Design review: a minibinder for a bacterial histidine kinase

The site on this bacterial histidine kinase posed a problem of mixed chemistry. A hydrophobic patch of Phe21, Ile22, Ile25 and Phe26 lay between acidic Glu17 and Asp19 at one end and basic Lys29 at the other, with Pro122 and Glu126 nearby. A binder had to cover the patch while accommodating both kinds of charge.

Target sequence: MKMRKILKRVLLIDDNEADNFIHKIFIQKHGGVEETVAVTSGQKALDYLSSNQTGSYPRPELIFLDINMPRMNGWEFLEEYKKLDDEQKGGVVVVMLTTSLNPDDKKMADGDGNVTEFMNKPLNIEKFQSVLEKYFPDRLD

Starting binder, 69 residues: SEEEEEEEEELYKLLYVLFSAIIDEVEELLSSSSSSSSEESPDELNVLLYRLARRIFDAAMKKAEEAQQ

Folding the sequences together gives this model.
């Protein structure tokens, strides 16, 4: 049976290399993503999103964003992300990840127009599939 | 150095294959043992695997860095 790629590109933003490593394994075992890119800081994510080396921006369709990062936390990243051009960010689904549920963070995520969902770590195959079912249902046909 | 970067990249790849295989084996054991599955939720086991993978990854990378000094 031919494996169908549902998304072209997913971006993982997390200062913890081990979290990026594990989440990348789960996403790749799912098999629905052509390319998973992992960066270890908000600034590196902005640099990646802003790059136009091939004549087009990478425009990941789905971003997993850690909240607690040094220097530029997830919320500070979102403030800079909002300043990007529509060509750099159009139509992207942003899922924030946390190690523990904080009611204040959940309320902030629910109130932020650029945040699609708020989830606990770890991201695994089942959680990833649920994100696809919820936000990309037209691609699962 | 370039040699050290190559060694770290090879370590990363080996860890990736190892953990991918560990996850496969755990999933196989869970599907073949219903009594184990019924006593522990799959989400709890996934959290344990995540914590284990984090600890092993960090320890392996730290030991590789120490070996390069």
């Amino acid at each position: 049976m031919k494996m169908r790629k549902i998304l072209k590109r997913v971006l993982l933003i997390d200062d913890n290399e081990a979290d990026n490593f594990i989440h990348k394994i789960f996403i790749q075992k799912h098999g629905g993503v052509e390319e998973t890119v992992a960066v270890t800081s908000g600034q590196k994510a902005l640099d990646y999103l802003s790059s136009n080396q091939t004549g087009s921006y990478p425009r990941p369709e789905l971003i997993f964003l850690d909240i607690n990062m040094p220097r530029m936390n997830g919320w500070e990243f979102l403030e800079e992300y909002k300043k990007l051009d529509d060509e750099q960010k159009g139509g992207v689904v942003v899922v924030m990840l946390t190690t523990s549920l904080n009611p204040d963070d959940k309320k902030m995520a629910d109130g932020d127009g650029n945040v699609t969902e708020f989830m606990n770590k770890p991201l695994n195959i089942e959680k990833f599939q649920s994100v696809l079912e919820k936000y990309f249902p037209d691609r699962l046909d | 150095s370039e040699e050290e970067e190559e060694e770290e990249e090879e370590l990363y790849k080996l860890l990736y294959v190892l953990f991918s295989a560990i996850i496969d084996e755990v999933e196989e054991l869970l599907s073949s043992s219903s009594s184990s599955s019924s006593e522990e939720s799959p989400d709890e086991l996934n959290v344990l695997l995540y914590r284990l993978a984090r600890r092993i990854f960090d320890a392996a990378m730290k030991k590789a860095e120490e070996a390069q000094q």

The binder met the site with two helices, and all replacements were in the binder. Every structure and binding effect described here came from computed models, not from measurement.

Variant 1. Changing tyrosine 50 to asparagine, in the second helix, made predicted affinity fall sharply. The tyrosine had hydrogen-bonded to target Asp19 and lain against Ile22 and Pro122. No reliable binding mode emerged with asparagine, which was probably too short and polar to span them.

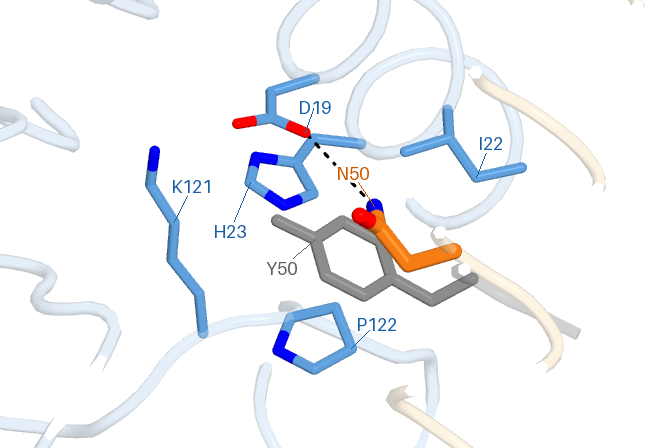
Tyrosine 50 to asparagine near target Asp19, Ile22 and Pro122, with the old side chain gray, the new one orange and target residues blue. Only one of the repeated predictions is pictured each time, with dashes for its possible hydrogen bonds; the discussion ignores those that don't recur across predictions.

Variant 2. Leucine 15 to phenylalanine, serine 20 to tryptophan and arginine 54 to valine together brought a steep fall in predicted affinity. The original residues had met target Phe21, Lys29 and Asp19, respectively. The variant could not be placed with confidence, and the cause could not be narrowed to one replacement.

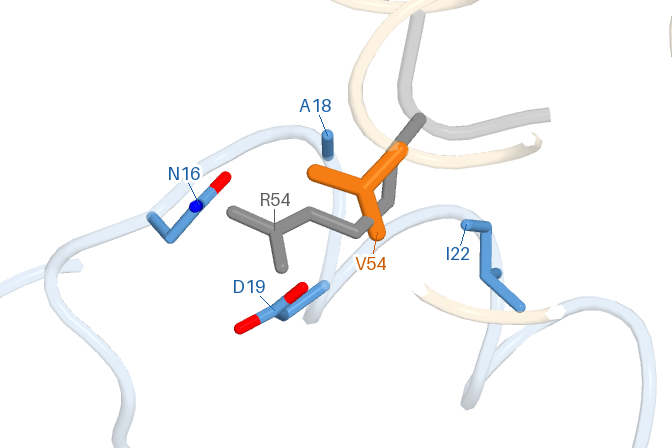
Arginine 54 to valine beside target Ala18, Asp19 and Ile22.

Variant 3. With proline 42 to arginine, predicted affinity rose. The proline, in the second helix, had made no lasting contact, whereas arginine reached target Glu126. The new salt bridge plausibly explained the gain, and this became the working design.

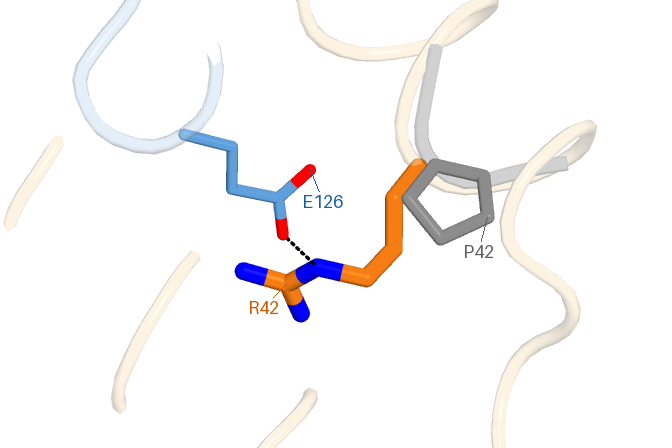
Proline 42 to arginine beside target Glu126.

Variant 4. Glutamate 8 to arginine, in the first helix, raised predicted affinity and was kept. The glutamate had no steady partner, but arginine paired with target Glu17, suggesting that this acidic edge suited a positive charge. The gain came even though binder Arg42 lost its salt bridge in this model.

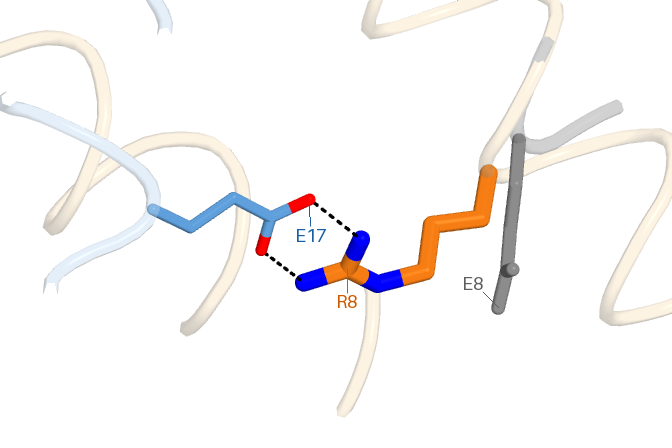
Glutamate 8 to arginine beside target Glu17.

Variant 5. Combining serine 20 to asparagine, isoleucine 23 to tyrosine and tyrosine 50 to leucine lowered predicted affinity. Asn20 retained a hydrogen bond to target Lys29, and Tyr23 additionally reached Ile125. Leu50, however, lost the hydrogen bond to target Asp19 and the contact with Ile22, while binder Arg54 came close to the like-charged target Lys121. Either could have contributed.

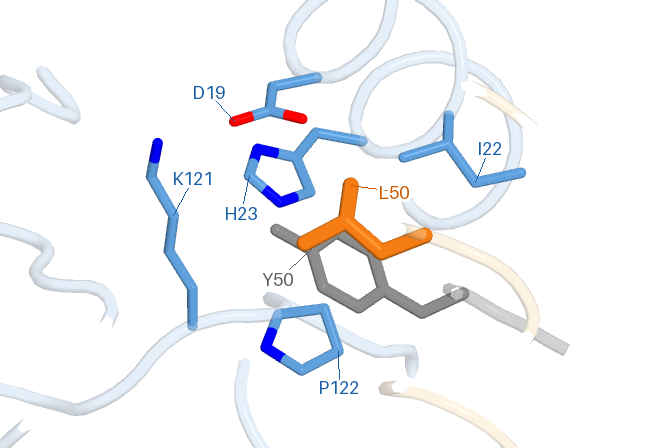
Tyrosine 50 to leucine near target Asp19, Ile22 and Pro122.

Variant 6. Leucine 15 to phenylalanine, on its own, caused a large fall in predicted affinity. Both side chains rested on target Phe21. Binder Ser20 lost a backbone hydrogen bond to target Lys29, but other contacts formed, so the contacts hardly explained the size of the fall. The bulkier ring may have seated the first helix less well.

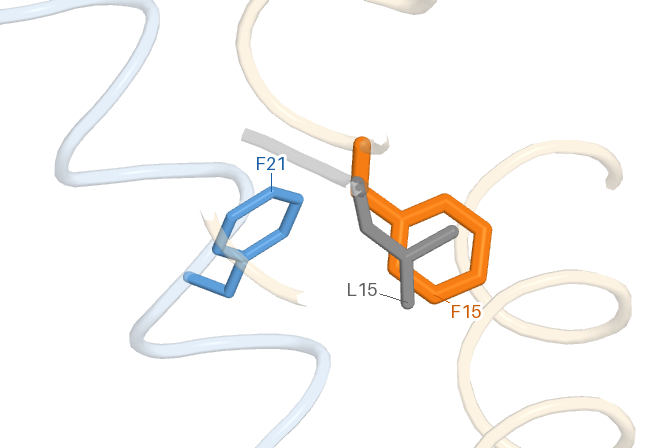
Leucine 15 to phenylalanine beside target Phe21.

Variant 7. After valine 47 to threonine and alanine 53 to methionine, predicted affinity rose, and both entered the working design. Position 47 only grazed target Pro122 either way. Methionine extended alanine's contact with target Ile22 to Phe26, while binder Phe19 gained Ile22 and Tyr12 gained a hydrogen bond to Glu17. Fuller coverage of the patch was a likely reason, though neither replacement was tested alone.

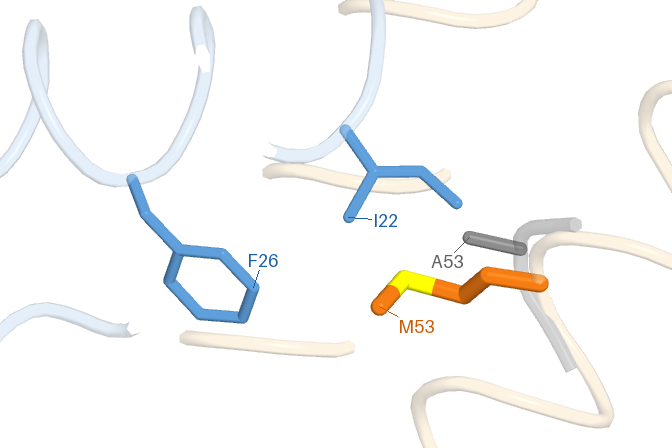
Alanine 53 to methionine beside target Ile22 and Phe26.

Variant 8. Tyrosine 12 to arginine, isoleucine 23 to phenylalanine and arginine 54 to methionine led to a fall in predicted affinity. Arg12 formed a salt bridge with target Glu17, and Phe23 shifted from Lys29 toward Ile22 and Ile25. Met54 kept nonpolar contacts but could not pair with the charge of target Asp19, one possible source of the loss.

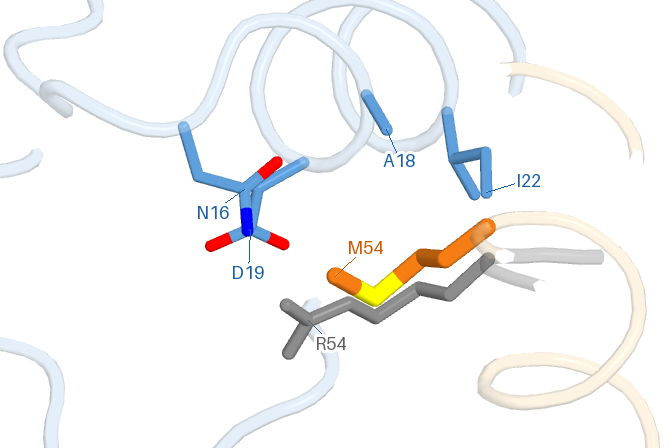
Arginine 54 to methionine beside target Ala18, Asp19 and Ile22.

Variant 9. When arginine 54 to asparagine was tried alone, predicted affinity fell. Asparagine hydrogen-bonded to target Asp19 but gave up the salt bridge and the packing against Asp19 and Ile22. A short, neutral donor apparently could not stand in for a long cation.

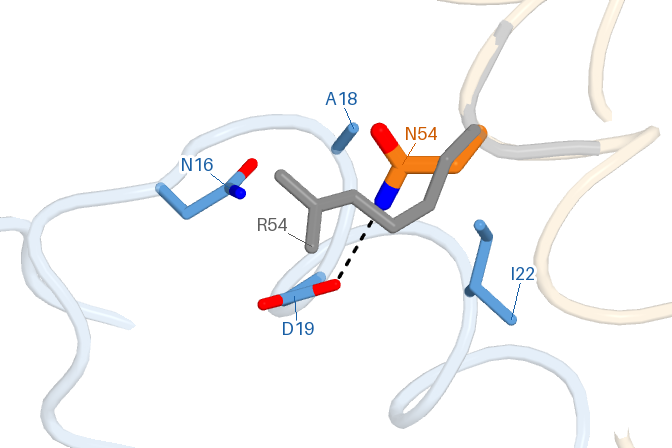
Arginine 54 to asparagine beside target Asp19 and Ile22.

Variant 10. Leucine 30 to methionine with arginine 54 to lysine left predicted affinity about level, and neither was kept. Position 30 stayed clear of the target. Lysine preserved the salt bridge to target Asp19 and the contact with Ile22, consistent with a need for length and positive charge.

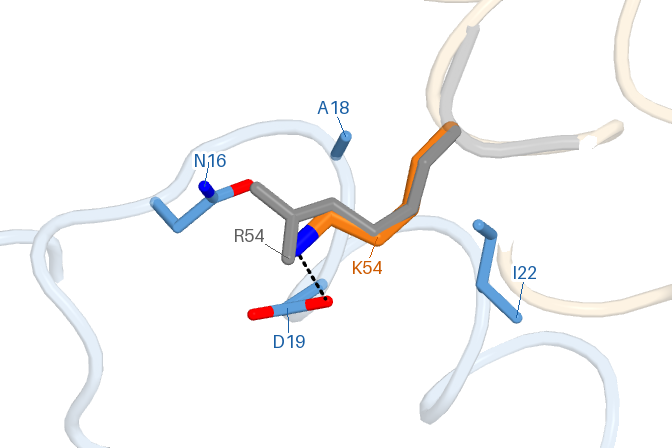
Arginine 54 to lysine beside target Ala18, Asp19 and Ile22.

Variant 11. Tyrosine 16 to histidine made little difference to predicted affinity and was set aside. Like tyrosine, histidine lay against target Ile25 and hydrogen-bonded to Gln28, so the smaller polar ring seemed to do the same job.

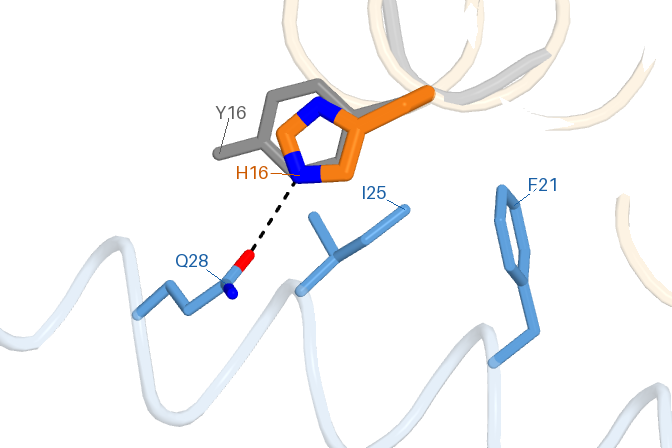
Tyrosine 16 to histidine near target Phe21, Ile25 and Gln28.

Variant 12. With tyrosine 12 to lysine and arginine 54 to lysine, predicted affinity held steady, and the working design stood. Lys12 exchanged a hydrogen bond to target Glu17 for a salt bridge and still touched Phe21, while Lys54 again paired with Asp19. A further cation near Glu17 offered no evident advantage.

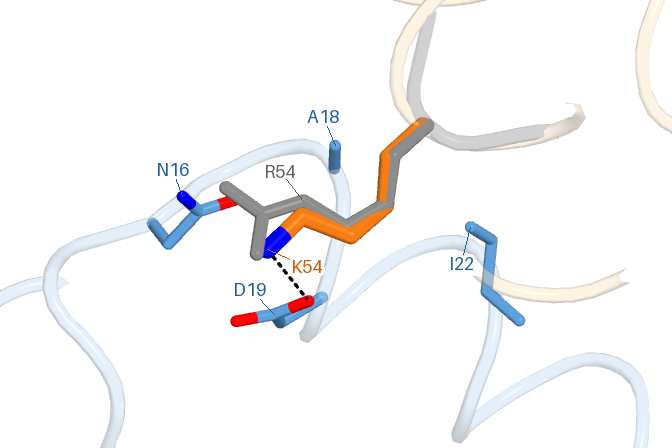
Arginine 54 to lysine near target Asn16, Ala18, Asp19 and Ile22.

Variant 13. Tyrosine 16 to histidine, isoleucine 22 to methionine and asparagine 46 to leucine together raised predicted affinity, and all were carried forward. His16 kept tyrosine's contacts, position 22 had no steady target partner, and position 46 still only brushed target Pro122, Asn124 and Glu126. Binder Ile23 gained target Ile25 as other packing lapsed, leaving the rise without a clear explanation.

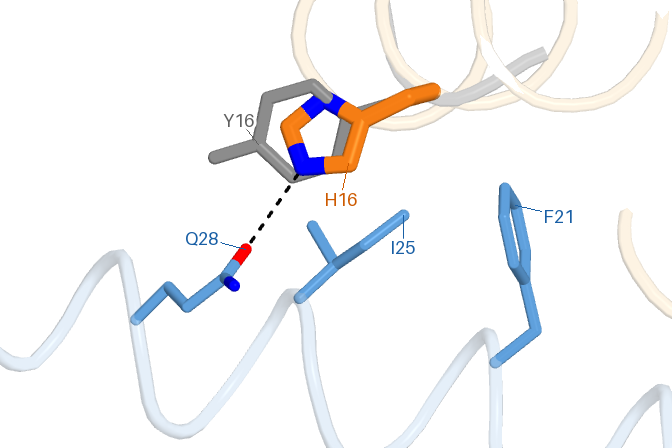
Tyrosine 16 to histidine beside target Ile25 and Gln28.

Variant 14. Leucine 15 to phenylalanine, histidine 16 to asparagine and aspartate 24 to lysine sent predicted affinity far down. Phe15 still met target Phe21, but Asn16 hardly reached Ile25 or Gln28. Lys24 removed the salt bridge to target Lys29, which also lost its hydrogen bond to binder Ser20. Since Phe15 had been costly alone, the other replacements' share was uncertain.

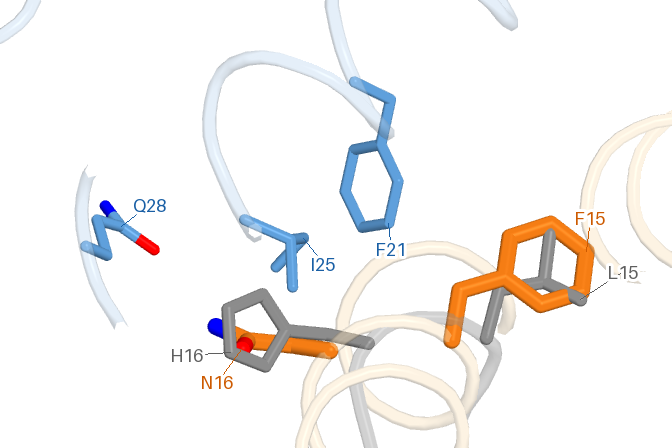
Histidine 16 to asparagine and leucine 15 to phenylalanine near target Phe21, Ile25 and Gln28.

Variant 15. For tyrosine 12 to tryptophan, isoleucine 23 to leucine and phenylalanine 57 to proline, predicted affinity fell steeply. No dependable complex was modelled. All three original residues had covered the target's hydrophobic patch. Proline was a natural suspect, since it removed a ring from target Phe21 and tends to break helices.

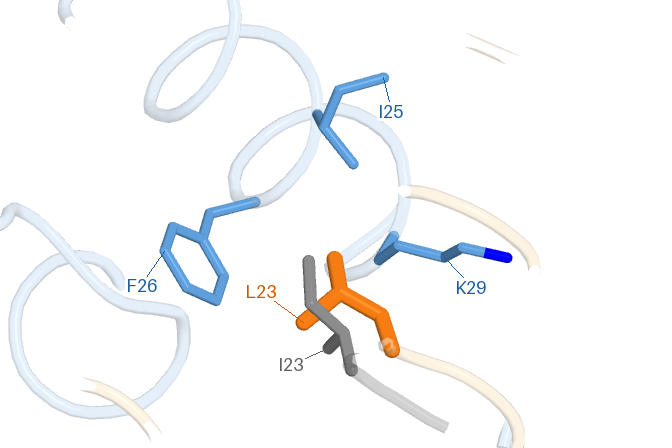
Isoleucine 23 to leucine beside target Ile25, Phe26 and Lys29.

Variant 16. Tyrosine 12 to phenylalanine, arginine 42 to aspartate and phenylalanine 57 to tyrosine left predicted affinity essentially unchanged and were not adopted. Both new rings kept their predecessors' contacts, including target Phe21. The salt bridges to target Glu126 and Glu17 disappeared, suggesting that these peripheral pairs were dispensable here or that their loss was offset.

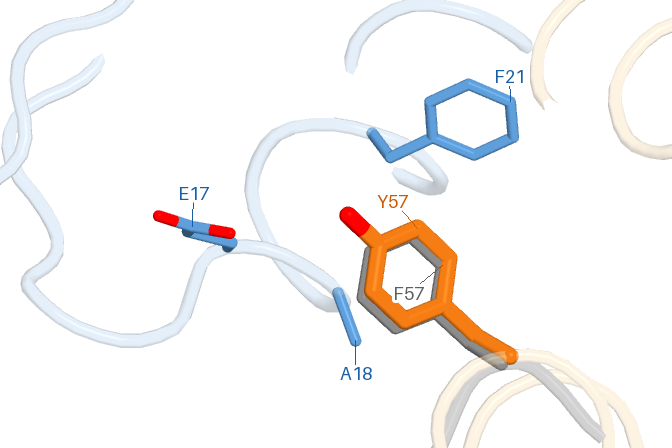
Phenylalanine 57 to tyrosine beside target Glu17, Ala18 and Phe21.

Variant 17. Pairing histidine 16 to methionine with phenylalanine 57 to glutamate produced a large fall in predicted affinity. The binding mode became uncertain. Methionine could not be expected to reproduce the hydrogen bond to target Gln28, and glutamate put an acid where a ring had lain against Glu17, Ala18 and Phe21, probably a poor match.

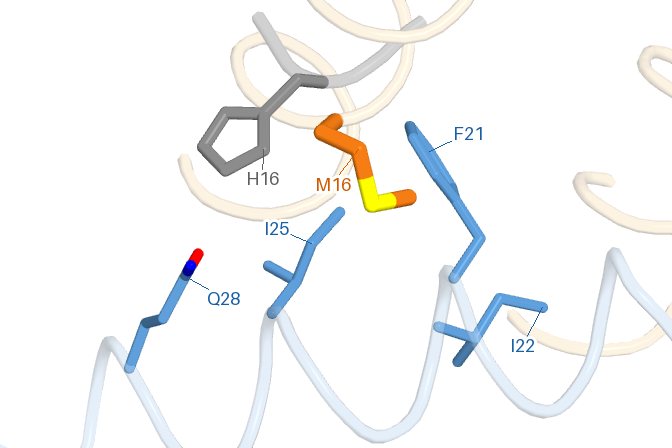
Histidine 16 to methionine near target Ile25 and Gln28, with the variant overlaid on the earlier design's pose.

Variant 18. With tyrosine 50 to lysine, arginine 54 to lysine and phenylalanine 57 to leucine, predicted affinity fell heavily. The model found no convincing placement. Because Lys54 had been tolerated before, the likelier cause was the loss of one or both rings, which had covered target Ile22, Pro122 and Phe21.

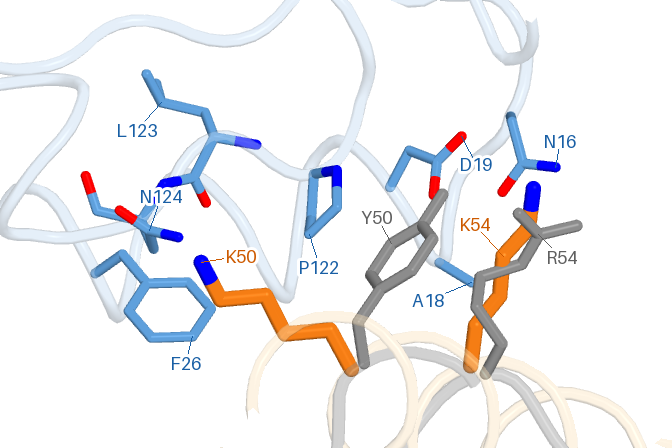
Tyrosine 50 to lysine and arginine 54 to lysine near target Asp19, Phe26 and Pro122, with the variant overlaid on the earlier design's pose.

Variant 19. Leucine 15 to phenylalanine, glutamate 27 to glutamine and arginine 42 to asparagine lowered predicted affinity. Phe15 stayed on target Phe21, and position 27 remained marginal. Asn42 lost the salt bridge to target Glu126, though binder Asp43 gained one to Lys127. Binder Ser20 lost its hydrogen bond to target Lys29, again hinting that Phe15 disturbed the first helix.

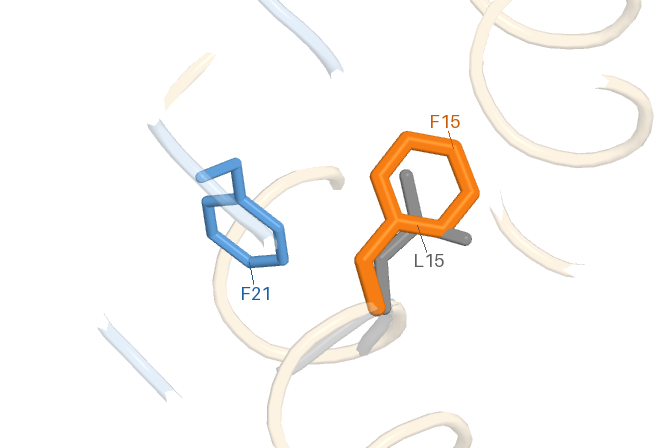
Leucine 15 to phenylalanine next to target Phe21.

The best design was variant 13, with a confidently modelled interface and predicted affinity far above the start. It carried the new residues Arg8, His16, Met22, Arg42, Leu46, Thr47 and Met53.

Final binder: SEEEEEEREELYKLLHVLFSAMIDEVEELLSSSSSSSSEESRDELLTLLYRLMRRIFDAAMKKAEEAQQ

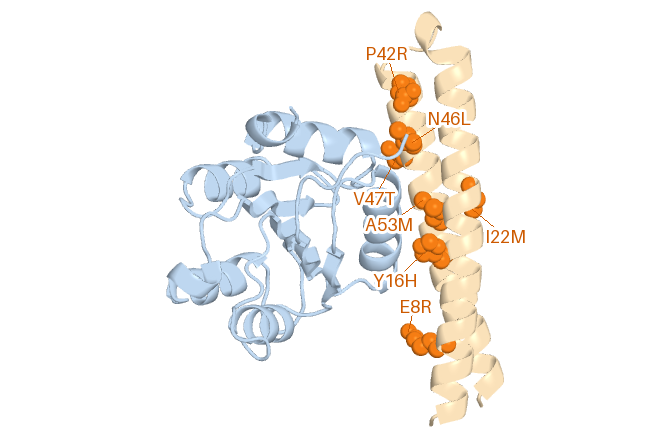
The final complex, with the target pale blue, the binder pale orange and side chains that differ from the start as orange spheres.

The predictions favored close-fitting nonpolar cover of the target's patch: binder Tyr12, Leu15, Phe19 and an aromatic residue at 57 around Phe21, with Ile23 and Met53 reaching Phe26. Target Asp19 was best served by tyrosine at binder position 50 and a long cation, arginine or lysine, at 54. Tyrosine or histidine at 16 suited target Ile25 and Gln28, while Ser20 and Asp24 complemented Lys29. Arginines at 8 and 42 helped when introduced, although their salt bridges came and went.

The models argued most directly against phenylalanine at 15 and asparagine at 50 or 54. Combined replacements also cautioned, less conclusively, against losing the ring at 50 or 57, removing the positive charge at 54, or facing target Lys29 with another cation.